The starting design is a 72-residue minibinder that lays its third helix across a spermidine N(1)-acetyltransferase from Clostridia, with its second helix beside the target's N-terminal segment. All structures and binding effects described here are predicted by computation, and none comes from experiment.

Target: MKVKKMLQSERLKLRVLEEQDGSMIVVWRNQKEVIDQLFSYVGITAKQHFNWYEKYINDDTRLEFIIEIKDKKKPIGTIGLNNIDFKNQKAELGIMIGELTEQGKGYGEEAVRSLLQYAFDELNLQKIYLKTFCDNEPAVRLYKKVGFHQEGILRKEIFKNGKFKDVIIMSILKDEWKR

Starting design: MPLTEEEKQQLLREFEEALKKALERYRKGEISKEEIREIFDRLYDEFIEKAQDGVLYFHILKILLRFEHLIN

The binder's Val55, Phe58, Leu61 and Leu65 cover a largely hydrophobic surface that includes the target's Val16, Ile57, Leu63, Ile84, Phe86 and Leu123. Its Lys62, Arg66, His69 and Asn72 supply hydrogen bonds, while its Tyr44 and Glu68 meet the target's N-terminal lysines. Each step modifies the best design so far, called the reference.

Step 1 introduces A18D in the first helix and R37E in the second, where neither original residue has steady contact with the target. The variant is a better predicted binder and becomes the reference. The new residues make no steady contact either, and the binder's Arg66 loses a hydrogen bond to the backbone of target Ile57. Contacts do not explain the gain, although added negative charge may suit the target's lysine-rich N-terminus.

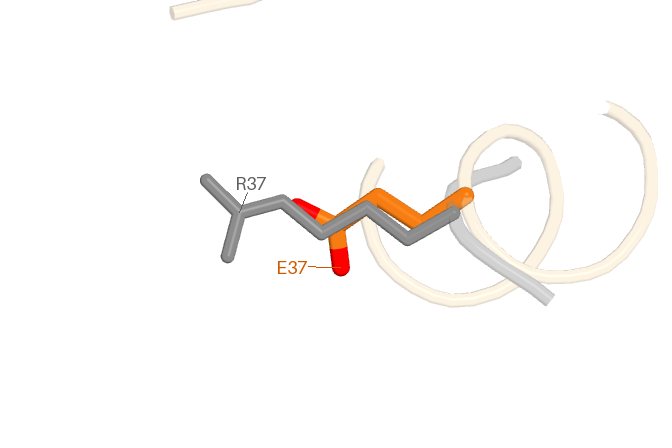
Close-up of R37E, with no target residue near enough to draw; in close-ups the old side chain is gray, the new one orange and target residues blue. The close-ups each come from a single predicted structure, whose polar contacts are dashed; the description keeps to bonds found in a majority of the models.

Step 2 makes the replacement Y57E, removing a third-helix tyrosine that rests against the target's Lys5. This is predicted to strengthen binding, and it is carried forward. Glu57 lies near the target's Glu122, a pairing of like charges that would normally be unfavorable. The benefit may instead come from overall charge, but the contacts do not establish this.

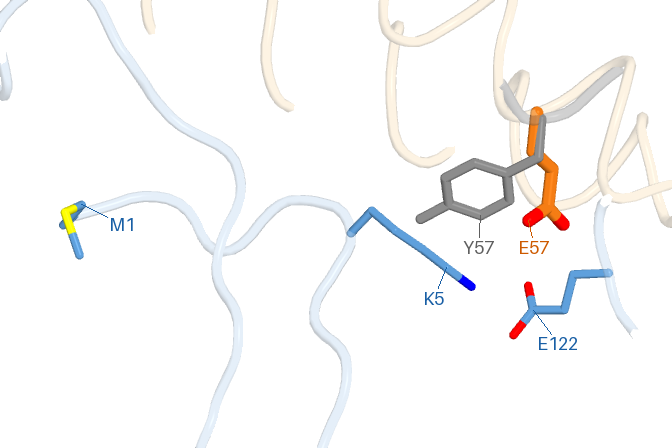
Y57E with target Met1, Lys5 and Glu122.

Step 3 combines G54L and V55Y. The binder's Gly54 only grazes target Glu122 and Leu123, while Val55 sits against target Phe86 and Leu123. The variant is expected to be a much weaker binder and is set aside. Leu54 takes over the contacts with Phe86 and Leu123, leaving Tyr55 without a steady partner. The extra bulk may disturb a close fit at this end of the helix.

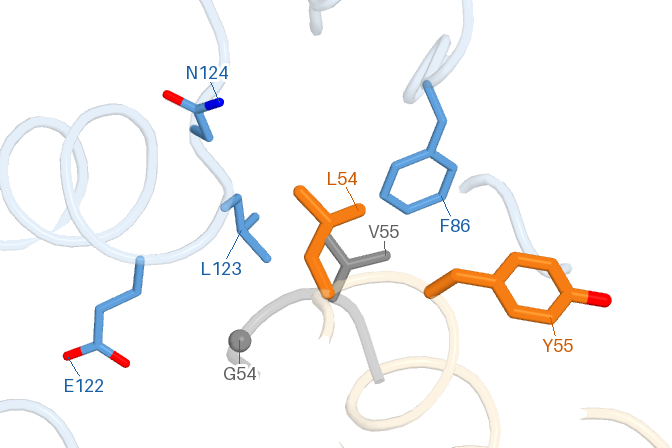
G54L and V55Y with target Phe86, Glu122, Leu123 and Asn124.

Step 4 tests D41E and L65P. The binder's Asp41 touches target Lys2, and Leu65 contacts target Lys4, Val16 and Ile57. The pair is predicted to weaken binding greatly, so the reference stands. Glu41 has no steady contact, and Pro65 merely brushes target Tyr53 and Ile57. Proline is the likelier cause, since it gives up hydrophobic coverage and lacks the backbone NH that a helix needs.

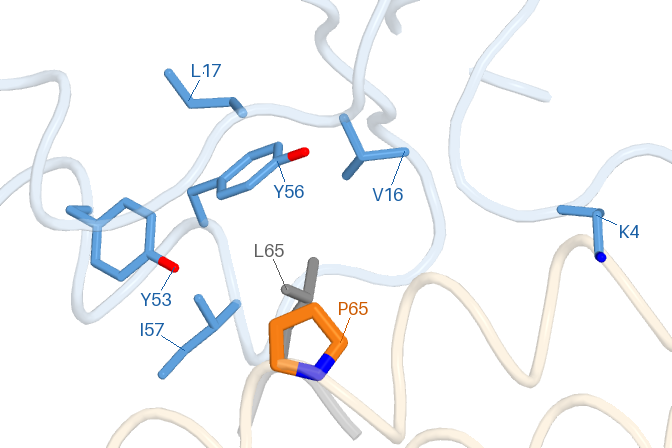
L65P with target Lys4, Val16, Leu17, Tyr53, Tyr56 and Ile57.

In step 5, E57K reverses the charge near target Glu122, and H59F replaces a histidine in light contact with target Asp60 and Phe86. The result is a poorer predicted binder and is not kept. Phe59 settles against Asp60 and Phe86, but Lys57 forms no steady salt bridge. Losing negative charge may outweigh the added packing, though this step cannot separate the two.

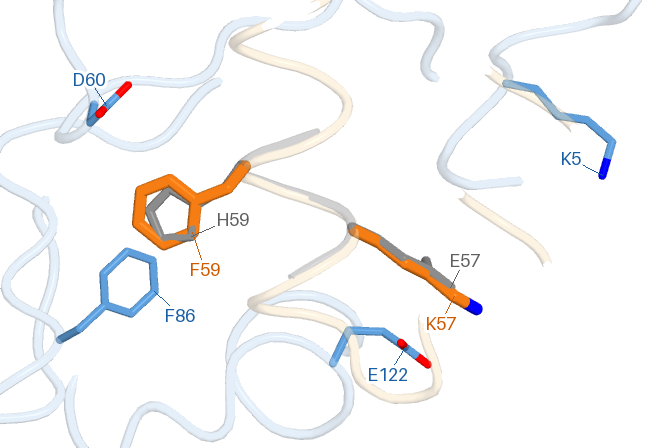
H59F and E57K with target Lys5, Asp60, Phe86 and Glu122.

Step 6 pairs Y44W with K62D. The binder's Tyr44 leans on target Lys4, while Lys62 touches target Ile57 and hydrogen-bonds to the backbone of target Tyr56, Asp59 and Arg62. Predicted binding is far weaker, and the reference is retained. The variant cannot be placed on the target reliably. Aspartate is short and cannot donate hydrogen bonds to backbone carbonyls as lysine does, which plausibly removes an anchor; the tryptophan may also contribute.

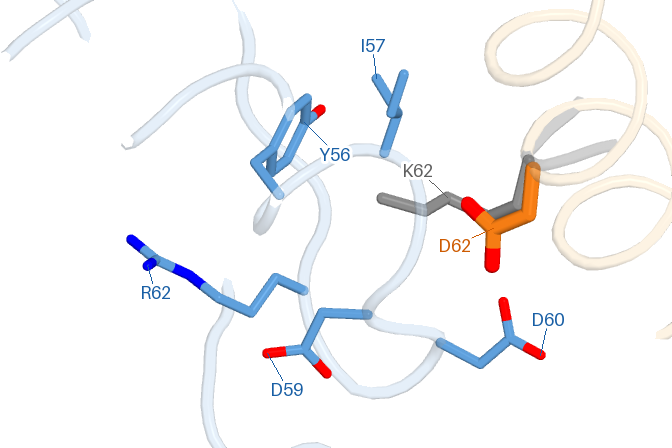
K62D, laid onto the earlier design's pose, with target Tyr56, Ile57, Asp59, Asp60 and Arg62.

Step 7 applies L65Y and R66T, changing the leucine that contacts target Lys4, Val16 and Ile57 and the arginine that lies along target Ile57 and Asn58. This is a much poorer predicted binder and is dropped. Tyr65 contacts target Val16, Tyr56 and Ile57 and hydrogen-bonds to the backbone of Leu17, while Thr66 hydrogen-bonds to Asn58. However, the binder's Tyr44 and Leu61 leave target Lys4, and Lys62 leaves target Ile57. The ring may displace neighboring contacts, and threonine is a weaker helix former than arginine.

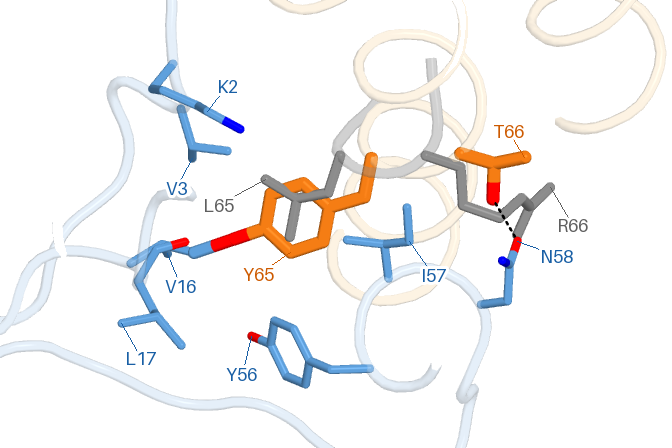
L65Y and R66T with target Lys2, Val3, Val16, Leu17, Tyr56, Ile57 and Asn58.

Step 8 brings together K62L and N72E, replacing the lysine that bonds to the target backbone and the terminal asparagine that hydrogen-bonds to target Glu19. The variant is expected to be a far weaker binder, leaving the reference unchanged. Again no dependable binding geometry emerges. Leucine, like aspartate, lacks lysine's amino group, which supports an anchoring role for Lys62, although Glu72 could also repel Glu19.

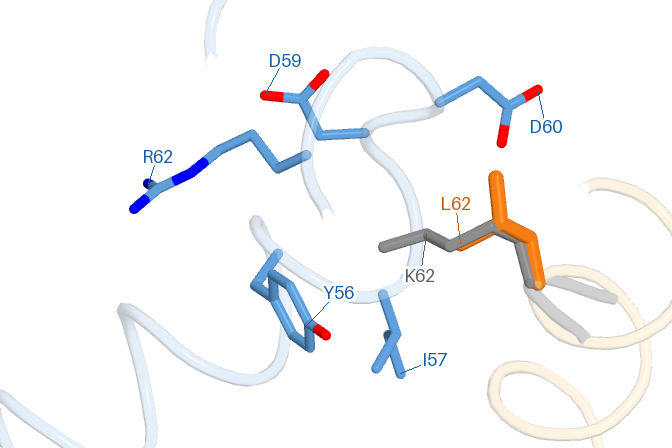
K62L, laid onto the earlier design's pose, with target Tyr56, Ile57, Asp59, Asp60 and Arg62.

Step 9 introduces D41Q and Y44F in the second helix, where Asp41 touches target Lys2 and Tyr44 touches target Lys4. These replacements are predicted to weaken binding and are discarded. Neither new residue holds a steady contact, and the salt bridge from binder Asp45 to target Lys2 disappears. Removing a carboxylate and a hydroxyl probably makes this face less suited to the lysines.

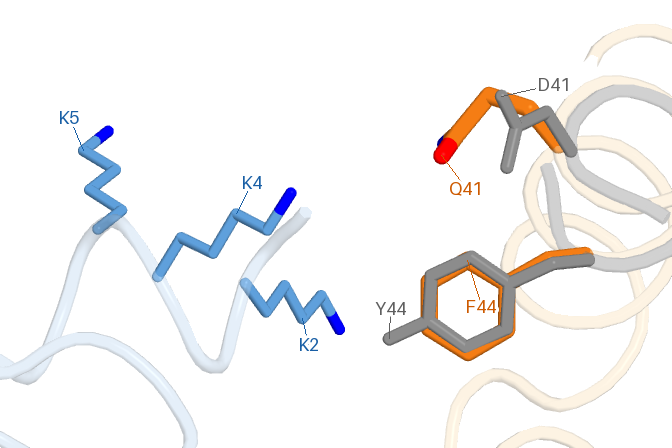
Y44F and D41Q with target Lys2, Lys4 and Lys5.

Step 10 combines D41R, at the aspartate beside target Lys2, with G54I, at the glycine skimming target Glu122 and Leu123. The variant is a far poorer predicted binder and is not adopted. Arg41 contacts target Met1 and Ile54 meets Glu122 and Leu123, but the binder's Val55 loses Leu123 and Asp45 loses its salt bridge. Crowding at position 54 and positive charge near the lysines are both plausible causes.

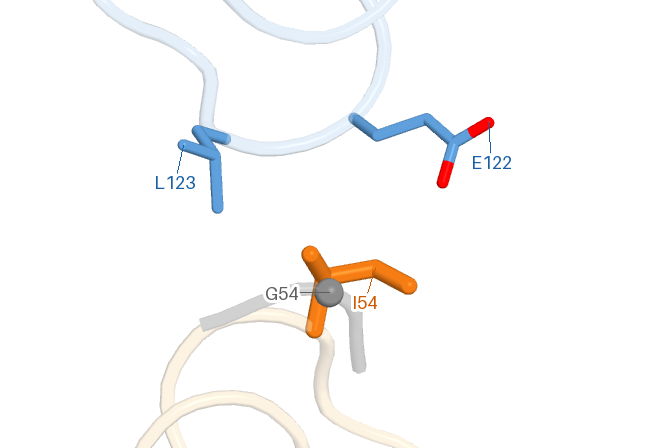
G54I with target Glu122 and Leu123.

Step 11 pairs H59F with E68I. The binder's His59 lightly touches target Asp60 and Phe86, and Glu68 forms a salt bridge with target Lys4 in this reference. The variant is expected to be a stronger binder and becomes the new reference. Phe59 rests on Asp60 and Phe86, and Ile68 on target Met1. The target's N-terminal contacts rearrange: binder Phe40 meets Met1, Glu37 hydrogen-bonds to its backbone, and Asp41 takes up the salt bridge with Lys4, which Tyr44 and Leu61 no longer touch. Added hydrophobic packing probably helps, though neither replacement is tested alone. The return of Phe59 here suggests that E57K was the liability in step 5.

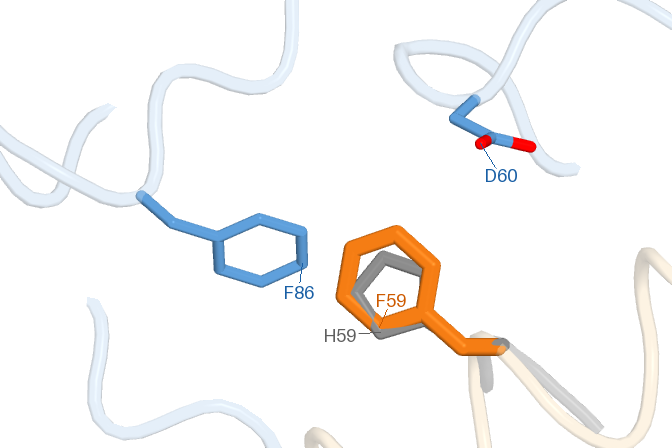
H59F with target Asp60 and Phe86.

Step 12 tests D41E and I48V. Binder Asp41 now touches target Met1 and pairs with Lys4, while Ile48 has no steady target contact. Predicted binding is about the same, and the reference stays. Glu41 keeps both interactions and also lies against Lys4, and Val48 remains out of contact, consistent with two conservative changes.

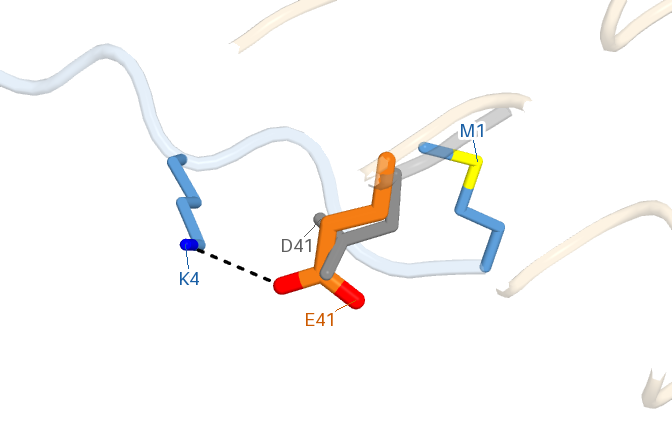
D41E with target Met1 and Lys4.

Step 13 joins E34K, at a second-helix position without steady target contact, to D41E, at the aspartate engaging target Met1 and Lys4. The variant is a comparable predicted binder and is not carried forward. Glu41 loses Met1 but keeps the salt bridge. Lys34 finds no partner, suggesting that the effect of charge depends on its location.

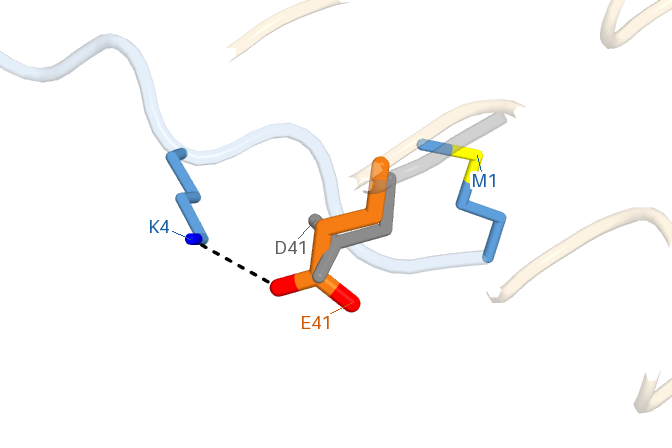
D41E beside target Met1 and Lys4.

In step 14, D41E again replaces the partner of target Met1 and Lys4, and F47Y alters a residue with no steady target contact. Little change in binding is predicted, so the reference holds. Glu41 engages Lys4 alone, and Tyr47 stays clear of the target, apparently leaving its hydroxyl nothing to contribute.

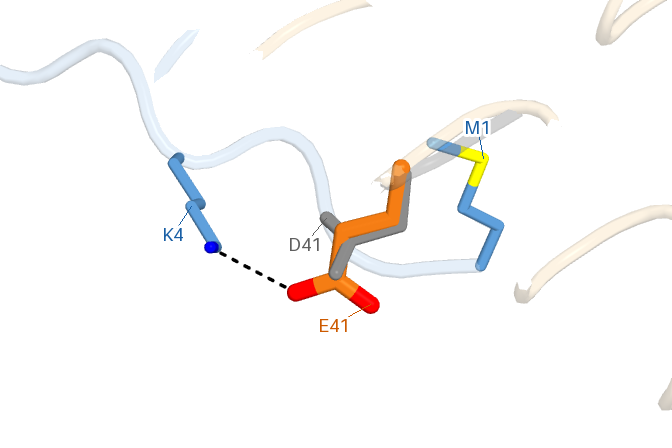
D41E near target Met1 and Lys4.

Step 15 combines D41E, at the same Met1 and Lys4 contact, with L70K, at a third-helix leucine that makes no steady target contact. The variant is expected to bind about as well as the reference, which is retained. Glu41 preserves both interactions, and Lys70 is probably tolerated because it stays outside the interface.

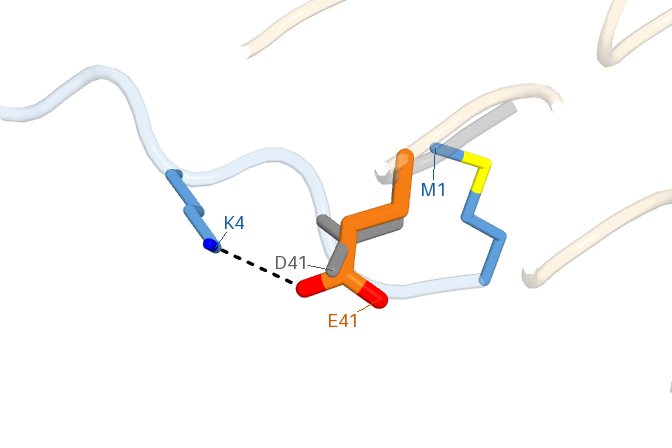
D41E with the target's Met1 and Lys4.

Step 16 makes D41E alone, lengthening the side chain that meets target Met1 and Lys4. Predicted binding is essentially unchanged, and the reference remains. Glu41 contacts both residues and keeps the salt bridge, so either carboxylate appears to serve.

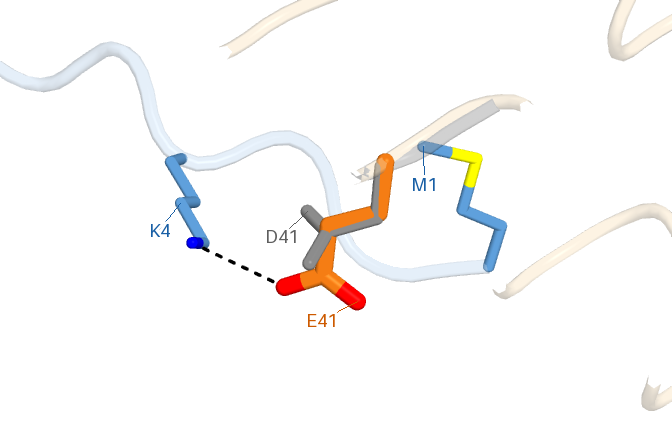
D41E and the neighboring target Met1 and Lys4.

The best design is that of step 11, carrying A18D, R37E, Y57E, H59F and E68I. It is a far better predicted binder than the start, and its interface is modelled with confidence.

Final design: MPLTEEEKQQLLREFEEDLKKALERYRKGEISKEEIEEIFDRLYDEFIEKAQDGVLEFFILKILLRFIHLIN

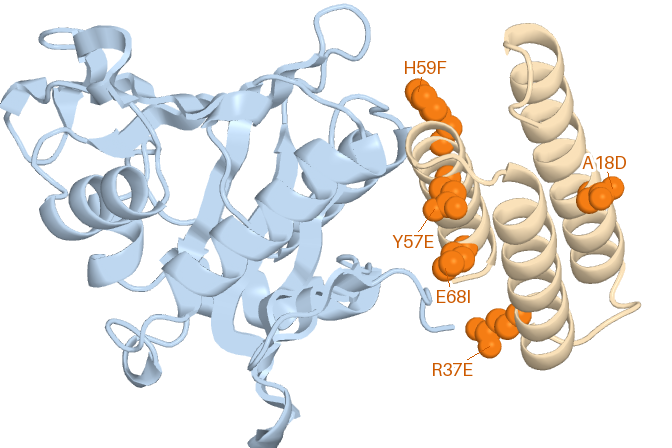
The final complex, with the target pale blue, the binder pale orange and side chains that differ from the start as orange spheres.

The predictions favor a hydrophobic face on the binder's third helix: Val55, Phe58 and Phe59 around target Phe86, and Leu61 and Leu65 over target Val16. Binder Lys62 appears to anchor this face by hydrogen bonding to the target backbone. Farther along, binder Arg66 pairs with target Asp60, His69 bonds to target Glu19 and Glu54, and Asn72 also bonds to Glu19. At the target's N-terminus, the predictions favor nonpolar side chains at binder positions 40, 64 and 68 around Met1, and carboxylates at 41 and 45 for Lys4. Glutamate is preferred to tyrosine at binder position 57, and apparently to lysine. The changes to avoid, each inferred from paired replacements, are added bulk at binder positions 54 and 55, loss of Lys62, proline or tyrosine at 65, and loss of negative charge at 41.